Student: How can a nanobody cover a site where acidic side chains sit among leucines, and a helix lies beside a strand? The target is a STAS/SEC14 domain-containing protein from Methylobacterium.

Target sequence: MTLSLQPVRIRTESSDEEGRLVLAEGILVAILVRLSSDHGAEAGCWFLEVGFGRLGSPRPAPFLDLAEALTWIAAQDVPSTG

Starting nanobody: DVQLVESGGGLVQAGGSLRLSCAASGFTFRDHTMYWGRQAPGKGREWVSGINRLSNNAYYASSVKGRFTISRDNAKNTLYLQMNNLKPEDTALYYCATPDFDDDTDEDVKDYWGQGTQVTVSS

Computed backbone of the complex, before any changes:
């Protein structure tokens, strides 16, 4: 399974604007947002803002970095159906 | 020159235990999320378990939760998988892996995998 990241700016209800679209084989499966300095100890962590399909629930705690987020995404809901 | 070398596989009876090791080199191991995958004969790769760089989050596939424990020793650049109460359906080639990418660029995520270690569970 090949995942790719696409940088985007995301209008949120907070100061959290930096985002990544997560694409599996060109299909959007998740949107991640980097938590701003407003989040104290979680600043700089990546939050699953939107998860499509199985990724939509339950929502995980923020990830330390994109690598953790991608490993979790690859494991949870990116089907490799034949 | 990333290298991941798995060991500790073998033949074991159902209900038995094995501990897999993955020796990592060619990258700063402590900065990387690590995971185990497996591939049974004639099947696609299945994600098994992952652990973040601080070891404070570990994740498990439902099929192994409660039986397998992932851990790491960053001083030894080594990833582990303790497998207890093994079942014939756990028979597979087990791989350790890490995603690699640069968060400052728009690149495809590339996983590095080892060659794997065979685990065979007899009934």

Tutor: It has to satisfy polar groups while burying greasy ones. All structures and binding outcomes here are predictions, and experiments might disagree. Numbering runs sequentially along each chain, not by an antibody scheme. Each design modifies the baseline, the best nanobody so far.

Student: What happens with binder Asn52 to Gly and Val109 to Asn?

Tutor: The pair scores below the baseline. Asn52 in CDR2 originally hydrogen-bonds to target Glu68, while Val109 in CDR3 rests against target Leu3 and Leu70. The variant has no reliable placement, and either loss could matter.

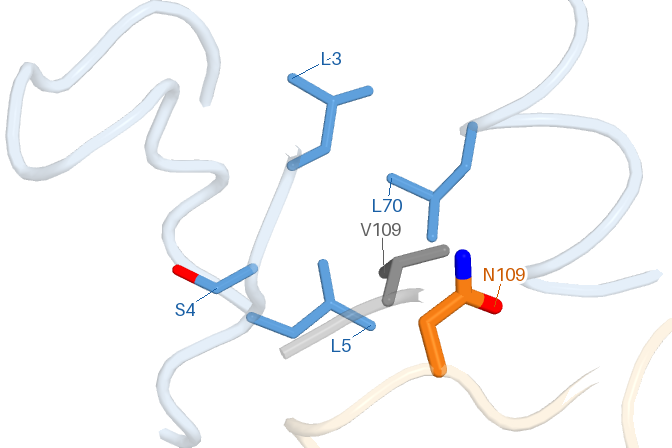
Val109 to Asn near target Leu3 and Leu70, with the old side chain gray, the new orange and target residues blue. In every panel, a dashed line is a polar contact in that particular model; the text goes by what most predictions agree on, which may be fewer bonds.

Student: And Thr33 to Tyr?

Tutor: It is predicted to diminish binding. This CDR1 threonine nestles against target Ala67, Glu68 and Thr71, hydrogen-bonding to the Glu68 backbone. A ring may be too bulky there, though its position is uncertain.

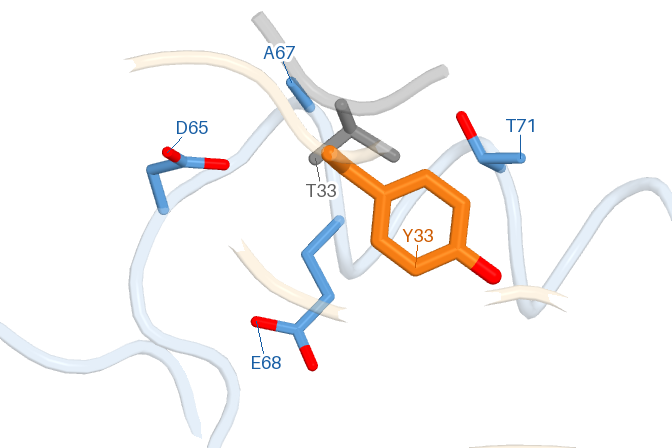
Thr33 to Tyr beside target Ala67, Glu68 and Thr71.

Student: What about Arg53 to Gly?

Tutor: That underperforms in silico. Glycine cannot supply arginine's salt bridge to target Asp65, or any side-chain contact. This may explain the decline, but no dependable complex emerges.

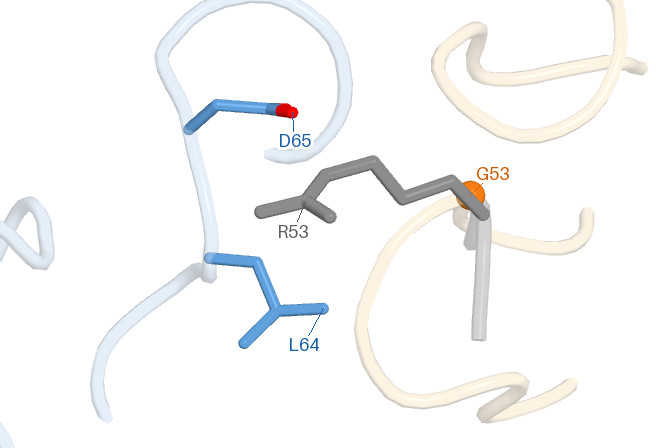
Arg53 to Gly, overlaid on the earlier pose, near target Leu64 and Asp65.

Student: Asn52 to Arg with Asp108 to Ile?

Tutor: This design is inferior by the score. It replaces both the amide facing target Glu68 and a CDR3 residue touching target Thr2. The new contacts are unresolved, and neither replacement can be blamed alone.

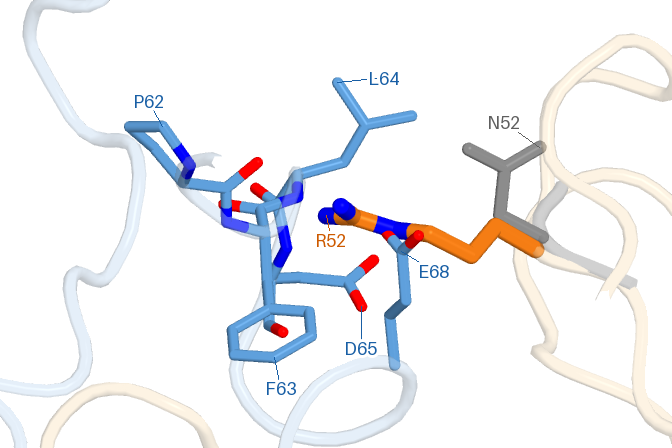
Asn52 to Arg, overlaid on the earlier pose, near target Leu64 and Glu68.

Student: How does Asn52 to Leu fare alone?

Tutor: It is less likely to bind, by the model. Leucine is close to asparagine in size but cannot hydrogen-bond to target Glu68. Polarity may therefore matter, although the binding geometry is unclear.

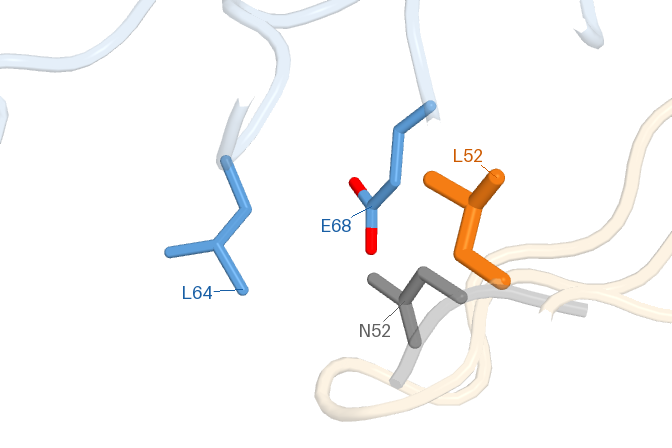
Asn52 to Leu beside target Leu64 and Glu68.

Student: Tyr59 to Trp with Pro99 to Asn?

Tutor: Together they score below the baseline, still the starting nanobody. Tyr59 in CDR2 hydrogen-bonds to target Glu68 and leans on target Trp72, while Pro99 in CDR3 meets target Ala67. Losing the hydroxyl or the compact proline could hurt, but there is no trustworthy pose to consult.

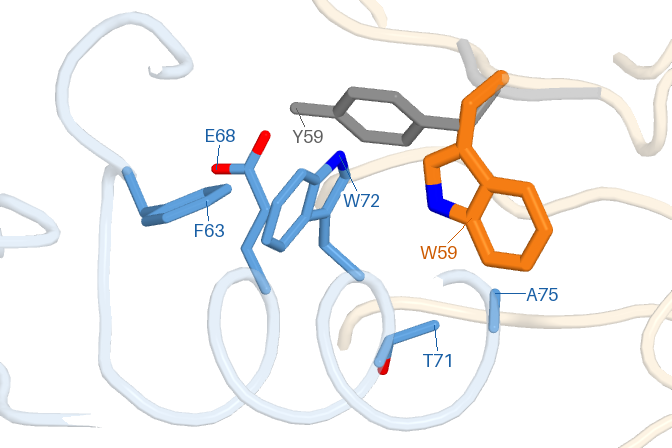
Tyr59 to Trp, overlaid on the earlier pose, near target Glu68 and Trp72.

Student: Ser55 to Gly with Asn57 to Arg?

Tutor: This CDR2 pair is predicted to boost binding and becomes the baseline. Asn57's hydrogen bond to target Glu68 gives way to a salt bridge, and arginine also hydrogen-bonds to the backbone of target Ala61 and Pro62. Its reach and charge plausibly help. Position 55 makes no persistent contact either way, though glycine could contribute through loop shape.

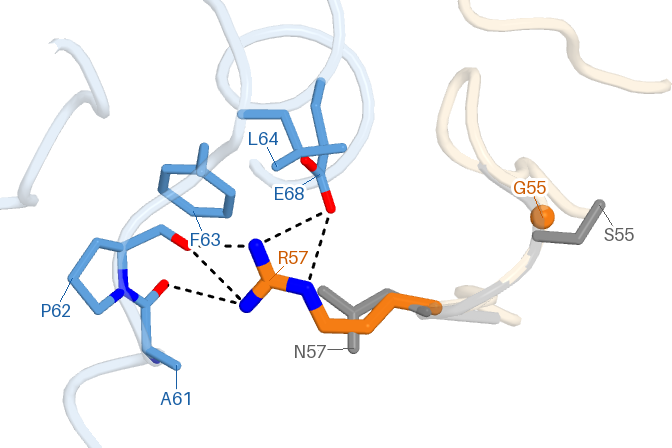
Asn57 to Arg and Ser55 to Gly, with target Ala61, Pro62 and Glu68.

Student: What does Asn52 to Lys do?

Tutor: It scores far below the baseline. Asparagine fits against target Leu64 and Glu68, whereas the lysine variant cannot be placed with confidence. A nearby acid apparently does not guarantee room for a long cation.

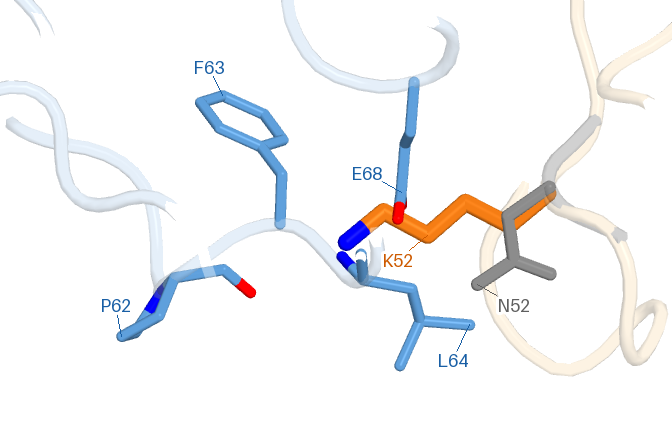
Asn52 to Lys, overlaid on the earlier pose, near target Leu64 and Glu68.

Student: Asp103 to Trp with Asp106 to Gln?

Tutor: The design scores about level, so the baseline stays. In CDR3, Asp103 only grazes target Arg20. Tryptophan instead covers target Leu66, but binder Phe101 loses that contact, suggesting an even trade. Position 106 goes from no stable contact to brushing target Leu5.

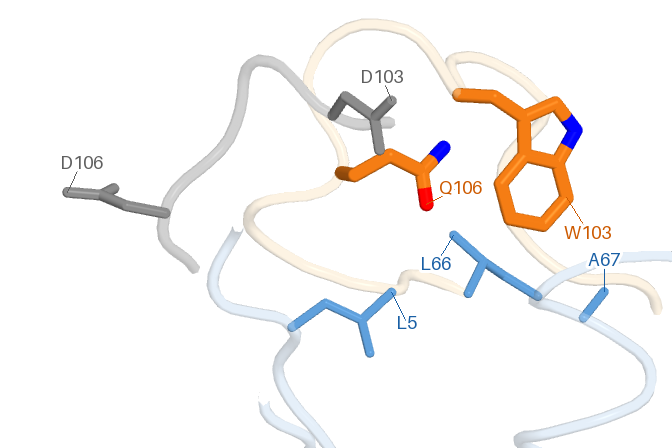
Asp103 to Trp and Asp106 to Gln near target Leu5 and Leu66, with the old binder overlaid on the new pose.

Student: And Phe101 to Val?

Tutor: Valine outperforms in silico and is carried forward. Phenylalanine contacts target Leu5, Leu66 and Leu70; valine contacts target Leu66 and Ala67. A smaller hydrophobe may sit more comfortably against the helix, though the contacts alone don't explain the gain.

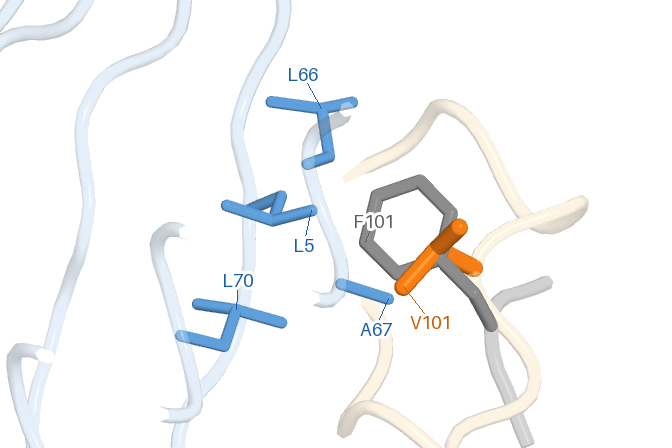
Phe101 to Val among target Leu5, Leu66, Ala67 and Leu70.

Student: Leu54 to Asn with Val109 to Ile?

Tutor: Predicted binding is essentially unchanged, and neither is kept. Isoleucine preserves valine's packing and its backbone hydrogen bond to target Leu3, as suits a similar branched residue. Asn54 largely gives up target Leu64, and binder Arg57 loses its bond to target Ala61.

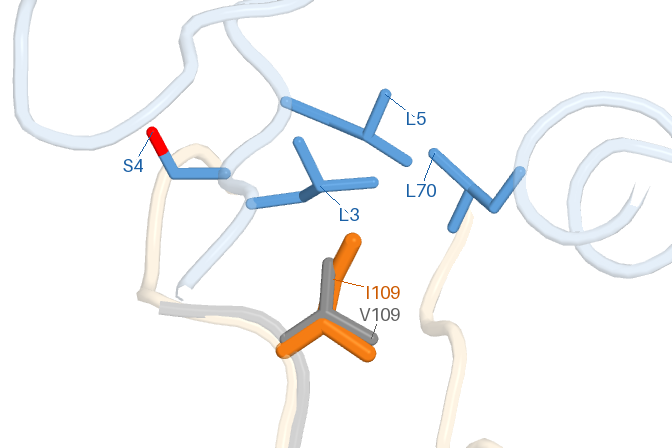
Val109 to Ile beside target Leu3, Ser4, Leu5 and Leu70.

Student: Pro99 to Phe with Glu107 to Asn?

Tutor: They roughly tie with the baseline, which stands. Proline here skims target Ala67, whereas phenylalanine lies against target Leu70 and Thr71. Position 107 exchanges glancing contacts for a backbone hydrogen bond with target Leu5, while binder Asp108 leaves target Thr2. New contacts need not bring a net gain.

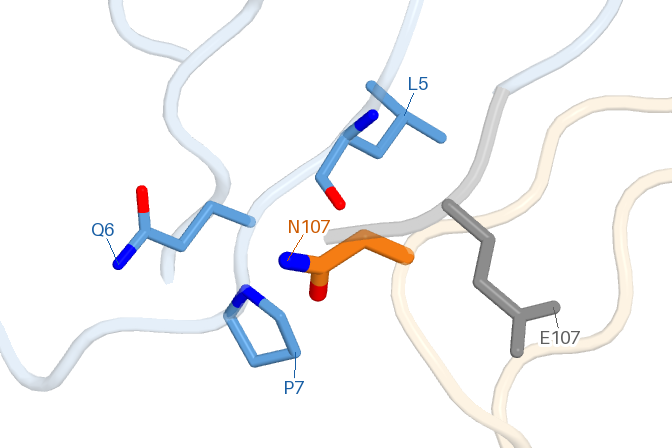
Glu107 to Asn near target Leu5, Gln6 and Pro7.

Student: What about Asn52 to Ser?

Tutor: It is predicted to diminish binding sharply. Serine still touches target Glu68 but loses the hydrogen bond and the contact with target Leu64. Binder Arg57 also loses its bond to target Ala61. Taken with the other replacements here, this suggests that asparagine's size and polarity matter together.

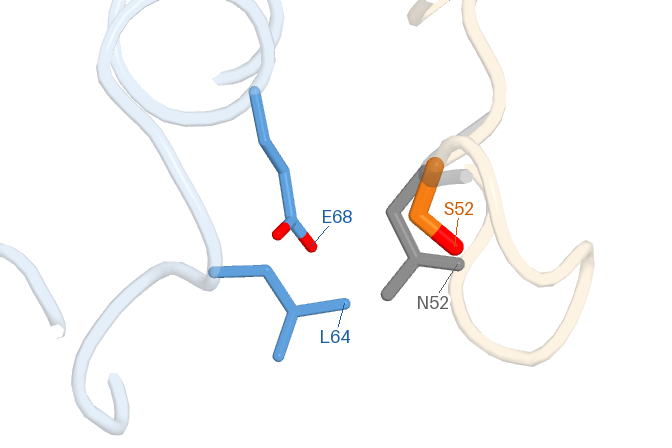
Asn52 to Ser beside target Leu64 and Glu68.

Student: Arg53 to Phe with Val101 to Leu?

Tutor: The score hardly moves, so the baseline remains. Phe53 loses the salt bridge but lies against target Leu64 and Asp65. Leu101 adds target Leu70, while binder Arg57's bond to target Ala61 disappears. Given the glycine result, packing at 53 may substitute for charge, or Leu101 may offset a loss.

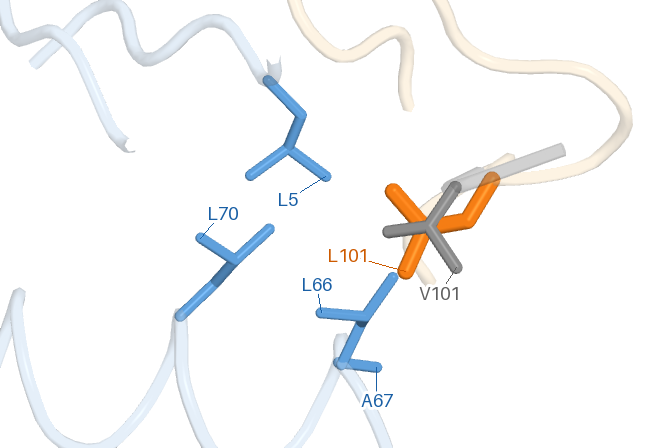
Val101 to Leu near target Leu66, Ala67 and Leu70.

Student: Gly50 to Leu with Glu107 to Gly?

Tutor: This design is superior by the score and becomes the baseline. Gly50 in CDR2 scarcely reaches target Thr71, whereas leucine packs against both it and target Trp72, perhaps filling a gap. Gly107 replaces faint contacts with a backbone hydrogen bond to target Leu5. Either replacement could drive the gain.

Elsewhere, binder Tyr35 gains target Thr71, Val101 reaches target Leu70, and Asp103 forms a salt bridge with target Arg34. Framework Trp47 loses some helix contacts, and Asn52 loses its hydrogen bond to target Glu68, so that bond alone seems not to explain the preference for asparagine.

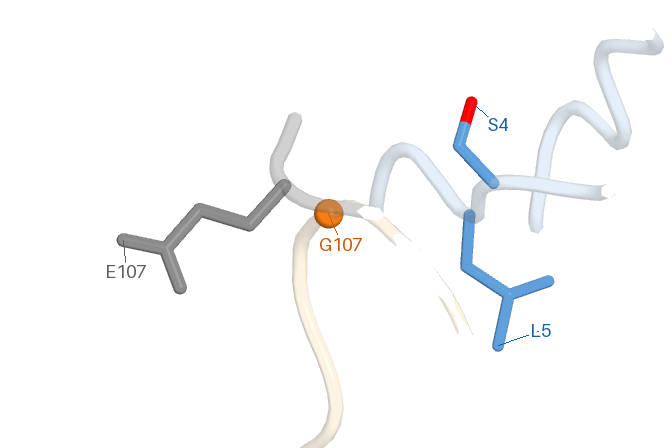
Glu107 to Gly beside target Ser4 and Leu5.

Student: Thr33 to His with Val109 to Leu?

Tutor: The pair is far less likely to bind, by the model. Histidine hydrogen-bonds to target Asp65 instead of the Glu68 backbone. Leu109 retains only target Leu70, losing the backbone pairing with target Leu3. The nanobody shifts, and its Asp103 parts from target Arg20 and Arg34. Both positions may prefer compact, beta-branched residues, but their effects are not separated.

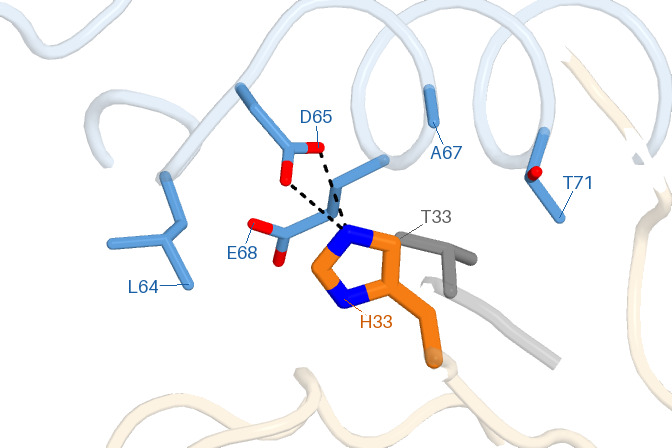
Thr33 to His near target Asp65, Ala67 and Glu68.

Student: Leu54 to Asn with Asp106 to Glu?

Tutor: They perform on a par with the baseline in silico and are not retained. Glutamate touches target Pro7 just as aspartate does. Asn54 again loosens contact with target Leu64, suggesting that Leu54 contributes little.

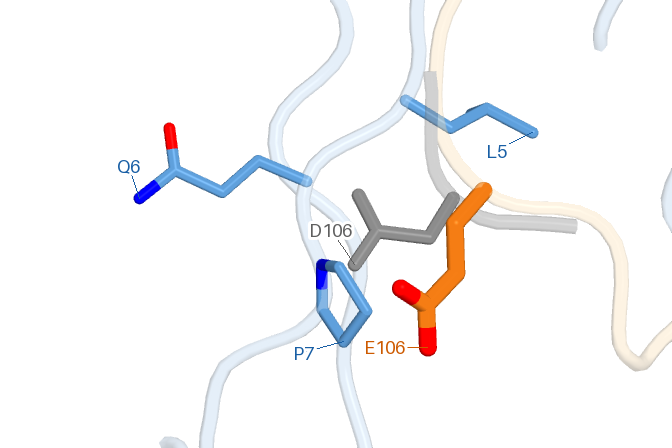
Asp106 to Glu near target Leu5, Gln6 and Pro7.

Student: And Asp108 to Tyr?

Tutor: It scores below the baseline. Aspartate lightly brushes target Leu3 and Ser4. Tyrosine settles against target Thr2, but binder Val109 loses target Leu5, so the ring may disturb its neighbor's fit.

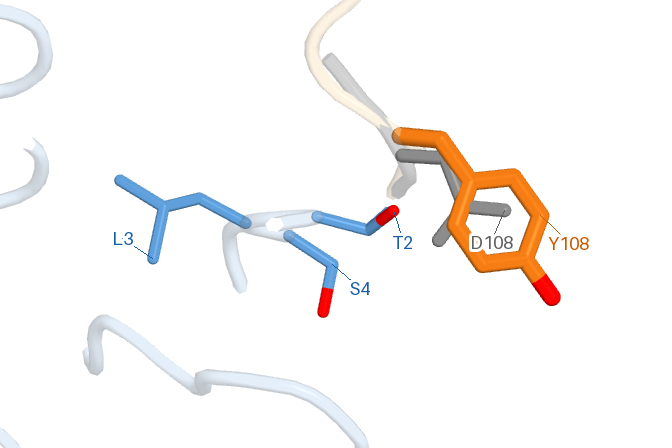
Asp108 to Tyr beside target Thr2, Leu3 and Ser4.

Student: Which design ranks highest overall?

Tutor: The one carrying Gly50 to Leu, Ser55 to Gly, Asn57 to Arg, Phe101 to Val and Glu107 to Gly. It scores far above the start, with a confidently predicted interface.

Its sequence: DVQLVESGGGLVQAGGSLRLSCAASGFTFRDHTMYWGRQAPGKGREWVSLINRLGNRAYYASSVKGRFTISRDNAKNTLYLQMNNLKPEDTALYYCATPDVDDDTDGDVKDYWGQGTQVTVSS

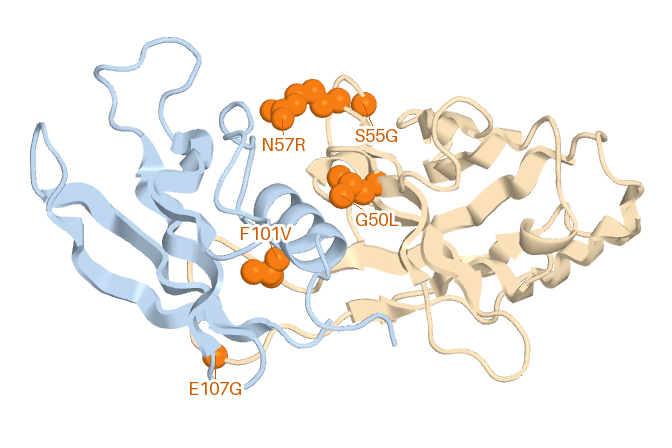
The whole final complex, with the target pale blue, the binder pale orange and side chains that differ from the start as orange spheres.

Student: So what does this target want from a binder?

Tutor: Around target Glu68, the predictions favor fitted polar residues on the binder: small Thr33, the Asn52 amide and the Tyr59 hydroxyl. Binder Arg53 pairs with target Asp65, while Arg57 reaches the backbone of target Ala61 and Pro62, without its earlier salt bridge in the final complex.

They also favor modest hydrophobes at binder positions 50 and 101 against the helix, Asp103 near target Arg34, and backbone pairing from Gly107 and Val109 to the target strand. Binder positions 54 and 106 look tolerant. The predictions argue against replacing Asn52, stripping the side chain from 53, or placing rings at 33 or 108, and more tentatively against anything but a beta-branched hydrophobe at 109.